The target was the Thoeris protein ThsB TIR-like domain-containing protein from Bacteroidota.

Target sequence: MPNRTGTYIAFAAEGGKNVTETDFRYYNLLKGWDKMKNREFKIVNSHDKIRLIRGWSSEPTIVRTLKERMKASKRFMLLVGDKTKLDDDYIPFEIEYAVKKCGLPVIICFVNERNRLTTKTYRTELDKLIPKTLRDLMKNKEVKTIHIPFRERIMSKALDDYDFNNMPNHSSGLYTEKVYDNLYDKGEI

Starting minibinder sequence: MNLENYTDEQVIEVYESGGVGIPDPDAKSSDEEVFLVFFDDRPELAEAAREELRRRGLEEAIQ

All structures and binding effects described here were computed, not measured.

## Mutant 1: Leu36Phe

The predicted change in binding for Leu36Phe was negligible. On the binder's strand, leucine and phenylalanine both rested against target His170, so the ring found no new partner. The starting design remained the parent, the best design so far.

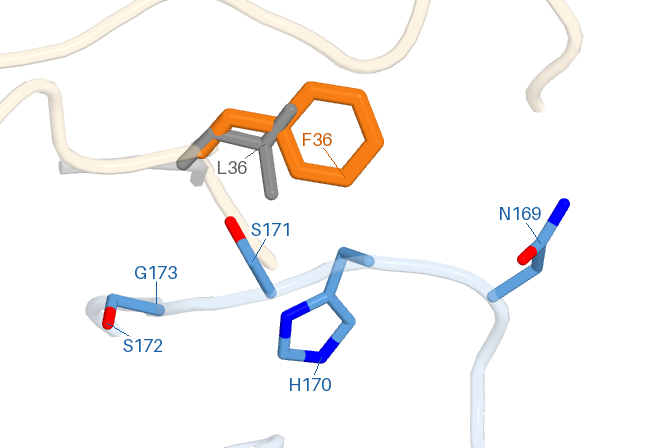
Leu36Phe, with the old side chain gray, the new one orange and target residues Asn169 through Gly173 blue. Dashes in these pictures mark polar contacts in a single prediction; the text follows the consensus of the predictions, so the two can differ.

## Mutant 2: Asp26Ala, Glu33Leu, Phe38Tyr

The model said Asp26Ala, Glu33Leu and Phe38Tyr weakened the interface. No reliable pose emerged, and the parent stayed. Loop residues Asp26 and Phe38 had only grazed the target, whereas Glu33, on the strand, had formed a salt bridge with target Lys157 that leucine could not reproduce.

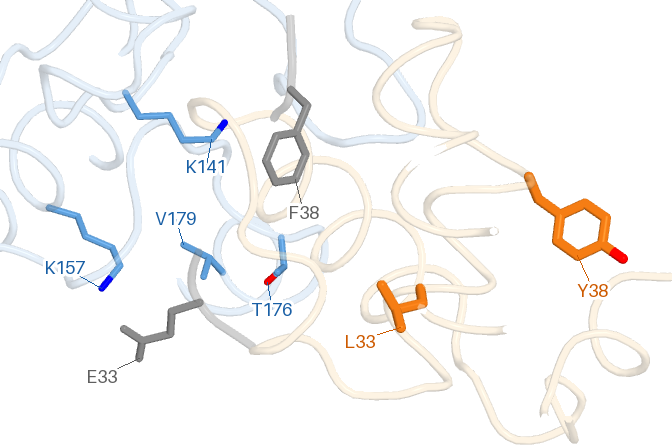
Glu33Leu and Phe38Tyr laid onto the parent's pose, with target Lys141, Lys157 and Val179.

## Mutant 3: Asp31Glu, Leu36Asp, Phe39Tyr

With Asp31Glu, Leu36Asp and Phe39Tyr, predicted affinity was lower than the parent's, and the set was dropped. In the parent, loop residue Asp31 paired with target Lys178, Leu36 touched target His170, and Phe39, in the second helix, lay against target Asp127, Met138 and His147. The mutant's placement was too uncertain to show which contact suffered.

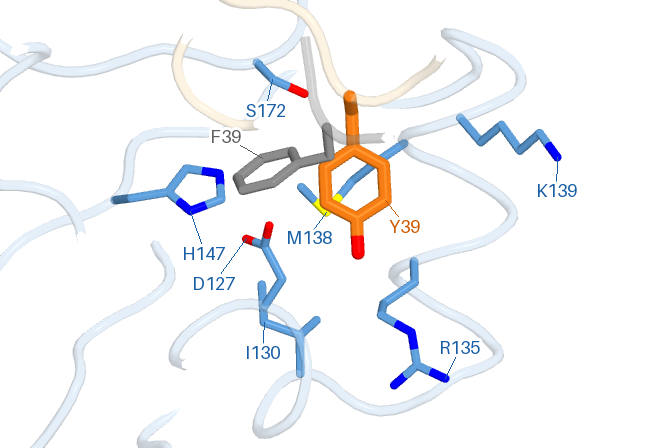
Phe39Tyr with target Asp127, Met138 and His147.

## Mutant 4: Phe39Arg

In this model, Phe39Arg appeared to leave the binder no better or worse at binding. Arginine preserved the packing against target Asp127, Met138 and His147, adding a salt bridge to Asp127 and hydrogen bonds to target Tyr122 and His147. Those gains may have only offset the cost of pulling a charge out of water. The parent was retained.

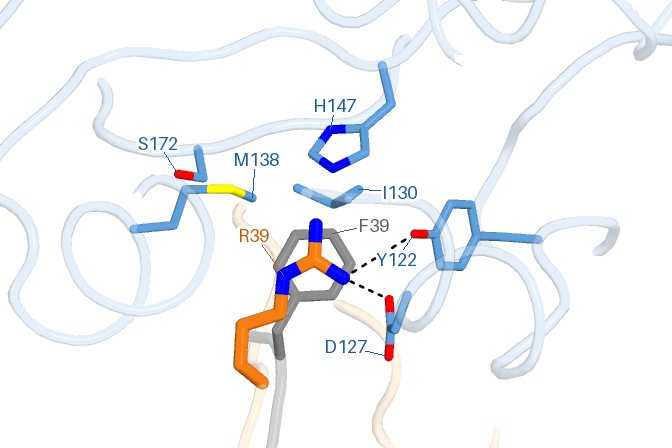
Phe39Arg with target Tyr122, Asp127, Met138 and His147.

## Mutant 5: Glu33Asp, Phe39Thr, Arg42Asp

For Glu33Asp, Phe39Thr and Arg42Asp, predicted binding was lower, with no dependable pose, so none was kept. The first two shortened side chains that had touched the target. The third put an acid where the second helix had formed a salt bridge with target Asp127, plausibly turning attraction into repulsion.

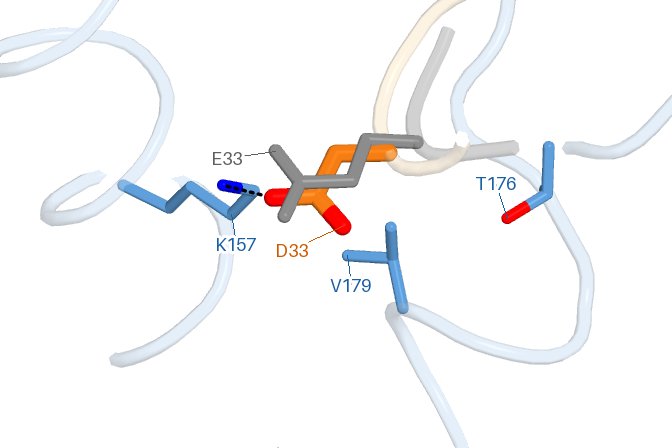
Glu33Asp with target Lys157, Thr176 and Val179.

## Mutant 6: Ser17His, Asp31Leu, Phe39Met

Ser17His, Asp31Leu and Phe39Met seemed to hurt modelled binding and were discarded. The mutant could not be placed with confidence. Leucine removed the charge that had paired with target Lys178, histidine added bulk where the first helix met target Thr119, and methionine replaced the ring beside target Met138. Any of these could have contributed.

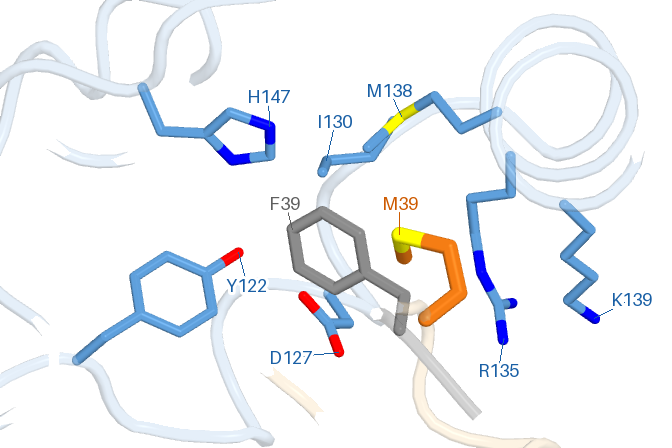
Phe39Met with target Asp127, Met138 and His147.

## Mutant 7: Val20Leu, Gly21Ser, Arg42Tyr

The computed effect of Val20Leu, Gly21Ser and Arg42Tyr was a decrease in binding, so the parent stood. The pose was uncertain, but tyrosine could not replace Arg42's salt bridge to target Asp127. The larger residues at 20 and 21 may also have crowded the binder's loop near target Thr119 and Tyr122.

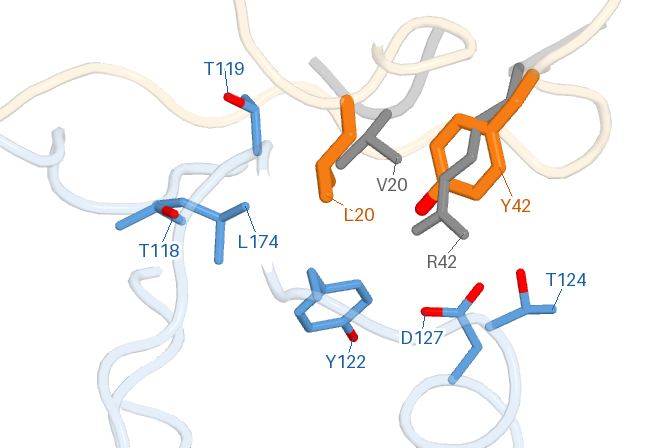
Arg42Tyr and Val20Leu laid onto the parent's pose, with target Thr119, Tyr122, Thr124 and Asp127.

## Mutant 8: Leu36Gln, Asp40Tyr, Arg42His

According to the model, Leu36Gln, Asp40Tyr and Arg42His weakened the interface, and they were set aside. The parent's second helix had matched charges with the target, Asp40 to target Lys139 and Arg42 to target Asp127. Tyrosine and a mostly neutral histidine were probably poor substitutes, though no trustworthy pose showed this, or how glutamine met target His170.

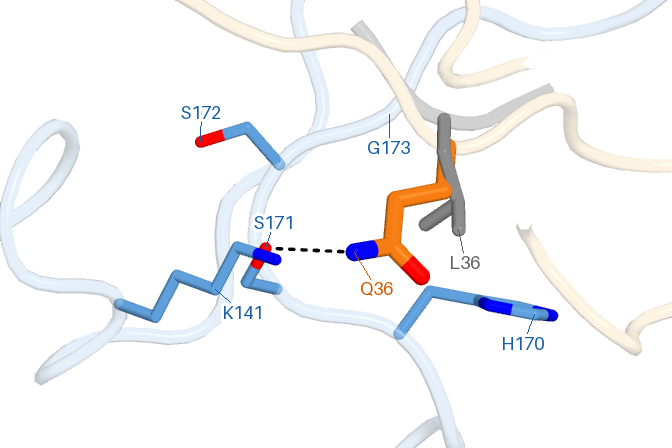
Leu36Gln with target Lys141, His170 and Ser172.

## Mutant 9: Asp24Thr, Glu32Leu, Glu33Asn

The mutant carrying Asp24Thr, Glu32Leu and Glu33Asn had lower predicted affinity than the parent and went no further. It stripped acids from the strand and the preceding loop, including the partner of target Lys157. Binder residues 32 and 33 had also made backbone hydrogen bonds with target Thr176, whose fate the unresolved pose left unknown.

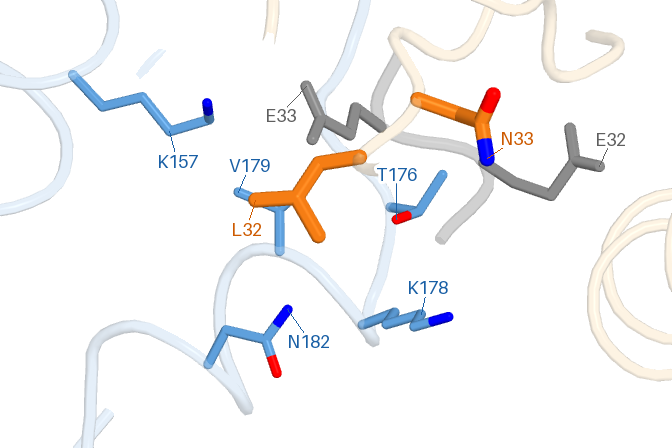
Glu33Asn and Glu32Leu with target Lys157, Thr176 and Lys178.

## Mutant 10: Asp24Glu, Phe35Leu, Arg42Leu

In this model, Asp24Glu, Phe35Leu and Arg42Leu appeared to make the binder worse at binding, and the parent carried on. Asp24 had only brushed target His170, so likelier causes were losing Phe35's ring against target Thr119 and Thr176, or Arg42's polar bonds to target Thr124 and Asp127. No clear pose was available to check.

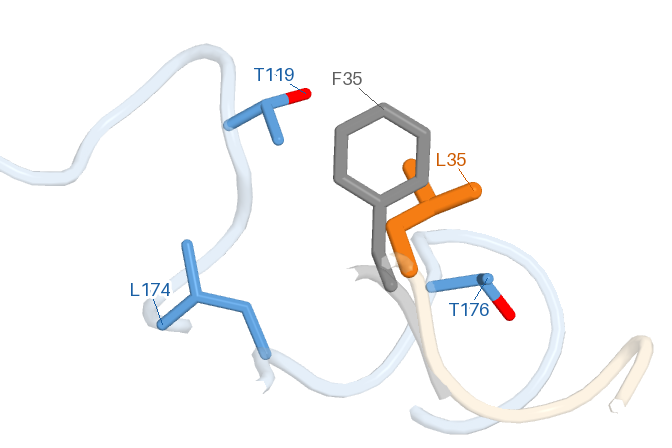
Phe35Leu with target Thr119, Leu174 and Thr176.

## Mutant 11: Ala27Glu, Glu33Phe, Leu36Asp

For Ala27Glu, Glu33Phe and Leu36Asp, predicted binding held about steady, leaving the parent in place. Phe33 gave up the salt bridge to target Lys157 but reached a largely hydrophobic target patch including Ile146, Tyr162, Pro168 and Tyr175. Loop residue Glu27 hydrogen-bonded to target His170, and Asp36 paired with target Lys141. The binder's Val34 and Phe35 lost some packing, perhaps cancelling the gains.

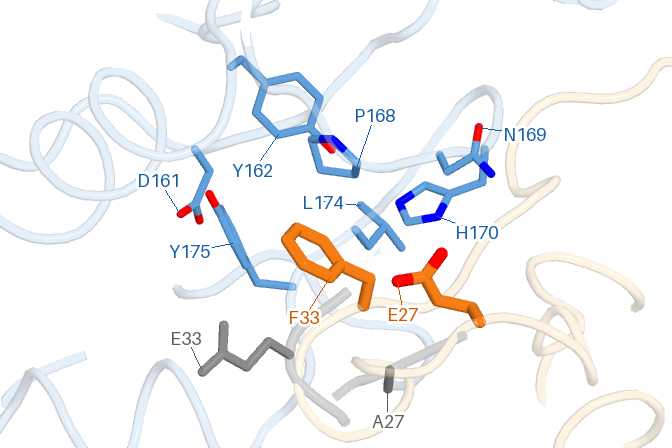
Glu33Phe and Ala27Glu with target Tyr162, Pro168, His170 and Tyr175.

## Mutant 12: Glu33Val

Glu33Val seemed to help modelled binding, and this mutant became the parent. Glutamate had paired with target Lys157, but also sat near the like charge of target Asp161. Valine instead nestled against target Ile146, Gly173 and Tyr175. The pose shifted, and the binder's Asp24 and Asp26 gained salt bridges to target Lys141, while Val34 and Phe35 gave up some packing.

A compact, beta-branched side chain probably suited both the strand and the nonpolar surface. Leucine, asparagine and phenylalanine had also removed the charge without a gain, although each came with other mutations.

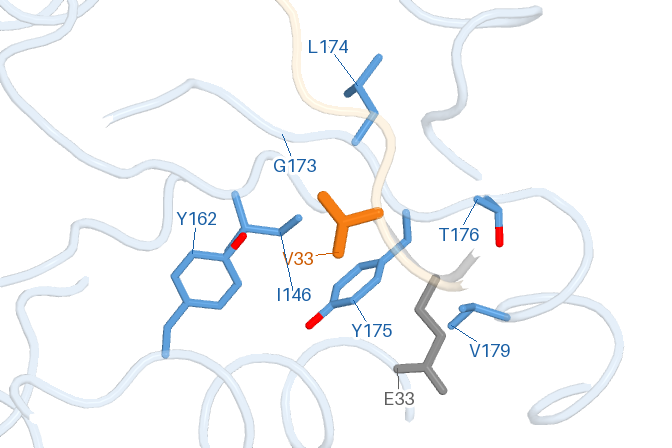
Glu33Val with target Ile146, Gly173 and Tyr175.

## Mutant 13: Val14Ile, Leu36Phe, Phe38Asp

The predicted change for Val14Ile, Leu36Phe and Phe38Asp was an increase in binding, and all three were carried forward. In the shifted parent, Phe38 had covered target Tyr122, Met138, His147, Ser172 and Leu174. Asp38 traded that packing for a salt bridge with target Lys139.

Phe36 kept leucine's backbone bond to target Ser172 and its contact with target Leu174, and also reached target Thr119, from which the binder's Glu13, Ser17 and Val20 withdrew. Residue 14, in the first helix, had no steady contact before or after. Leu36Phe alone had been neutral, so the gain may have depended on the new pose or the other mutations.

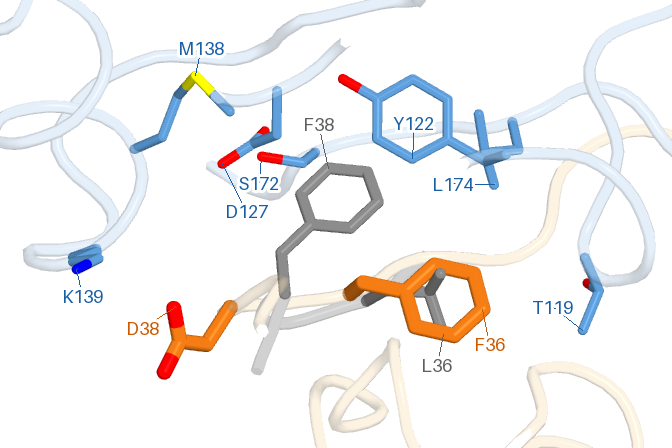
Phe38Asp and Leu36Phe with target Thr119, Tyr122, Lys139 and Leu174.

## Mutant 14: Ser17Asn, Asp31Asn, Asp40Gln

The model said Ser17Asn, Asp31Asn and Asp40Gln greatly weakened the interface, and they were rejected. The contacts did not explain so large a drop. Asn17 leaned on target Thr119, Asn31 kept a backbone bond to target Thr176, and residue 40 still skimmed target Thr124, though binder Glu16 left target Lys120. Removing two acids may have reduced longer-range attraction to the target's basic residues.

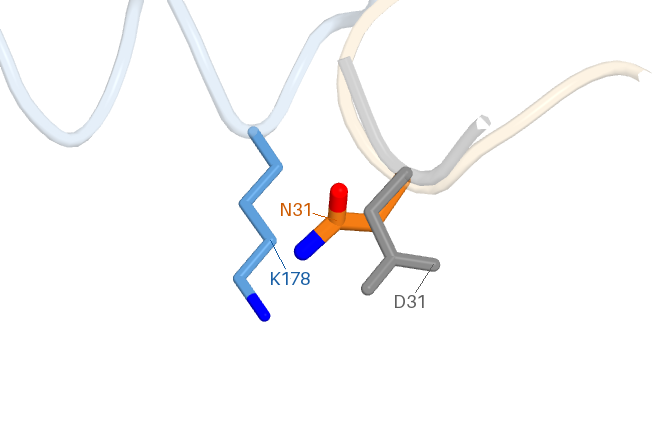
Asp31Asn with target Lys178.

## Mutant 15: Phe35Asn, Phe39Arg, Glu44Arg

With Phe35Asn, Phe39Arg and Glu44Arg, predicted affinity was higher than the parent's, making this the new parent. The mutated residues offered little explanation. Asn35 largely lost the ring's packing against target Ser171 and Gly173, Arg39 retained only target Asp127 among phenylalanine's partners, and residue 44, in the second helix, still made no steady contact.

The benefit may have come from another shift in pose. Binder Ser17 regained target Thr119, Val20 met target Tyr122, and Glu32 gained a backbone hydrogen bond to target Thr176, although Asp24 lost its bonds to target Lys141 and Ser171.

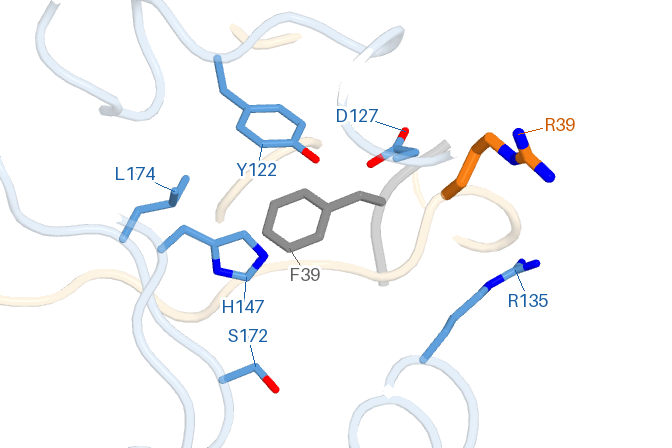
Phe39Arg with target Tyr122, Asp127 and Arg135.

## Mutant 16: Val33Phe, Val34Phe, Asn35Phe

In this model, Val33Phe, Val34Phe and Asn35Phe appeared to leave the binder worse at binding, so the parent stayed. The rings reached further, Phe33 to target Tyr162 and Pro168, Phe34 to target Thr176 and Phe35 to target His170. But binder Glu32 lost a backbone bond to Thr176, and Asp38 and Asp40 lost their salt bridges to target Arg135. The bulkier strand may have displaced its neighbours.

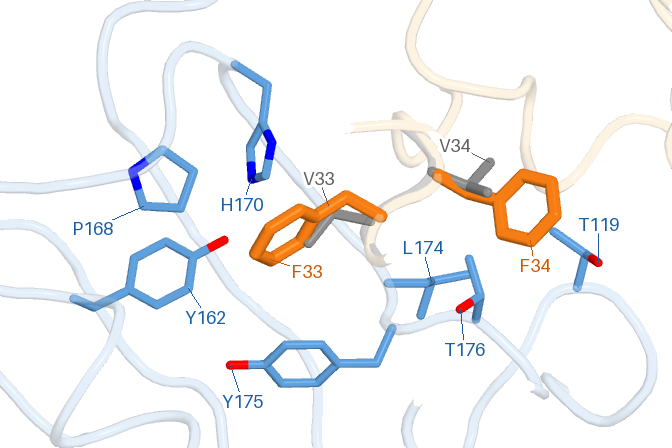
Val33Phe and Val34Phe with target Thr119, Tyr162, Pro168 and Thr176.

## Mutant 17: Asp24Met, Ser30His, Asp38Glu

For the loop mutations Asp24Met, Ser30His and Asp38Glu, predicted binding was far lower, and none was adopted. Met24 settled against target His170, while His30 found no lasting partner. Glu38 hydrogen-bonded to target Ser171 and Ser172 instead of pairing with target Arg135, and binder Asp31, Glu32 and Arg39 lost contacts too. Side-chain length may have mattered at 38, although that mutation was not tested alone.

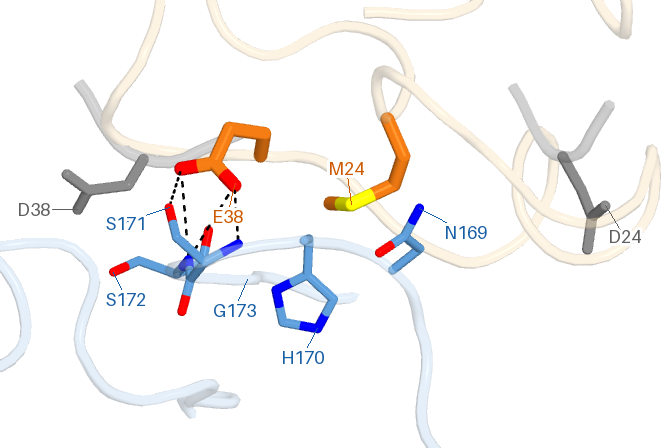
Asp38Glu and Asp24Met, with the parent laid onto the new pose, beside target His170, Ser171 and Ser172.

## What the predictions favored

The best design was mutant 15, which had a confidently modelled interface and was predicted to bind far better than the start. It carried Val14Ile, Glu33Val, Phe35Asn, Leu36Phe, Phe38Asp, Phe39Arg and Glu44Arg.

Final sequence: MNLENYTDEQVIEIYESGGVGIPDPDAKSSDEVVNFVDRDDRPRLAEAAREELRRRGLEEAIQ

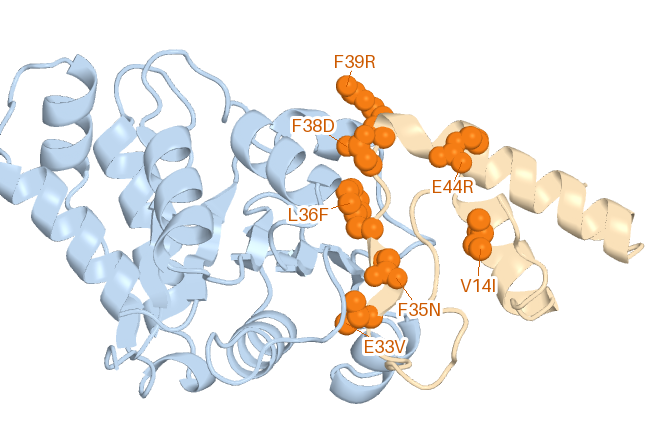
The final complex, with the target pale blue, the binder pale orange and side chains that differ from the start as orange spheres.

The predictions favored backbone pairing of binder residues 32, 34 and 36 with target Thr176, Leu174 and Ser172. Along that stretch, they preferred a compact hydrophobic residue at 33, against target Ile146 and Tyr175, the only gain traced to a single mutation. Valine at 34 met target Thr119, and an aromatic ring at 36 covered target Tyr122, Met138 and His147. Position 35 needed no ring.

Around this core, the favored design matched the target's charges: Asp31 and Glu32 faced target Lys178 and Lys157, Asp38 and Asp40 faced target Arg135 and Lys139, and Arg39 and Arg42 faced target Asp127. Binder Glu13, Ser17 and Val20 added support at target Thr119 and Tyr122.

The warnings were less certain because they came from combined mutations. The predictions argued against neutralizing the acids at 31 and 40, lengthening Asp38, replacing Arg42, or filling the strand with aromatic rings at the expense of nearby polar contacts.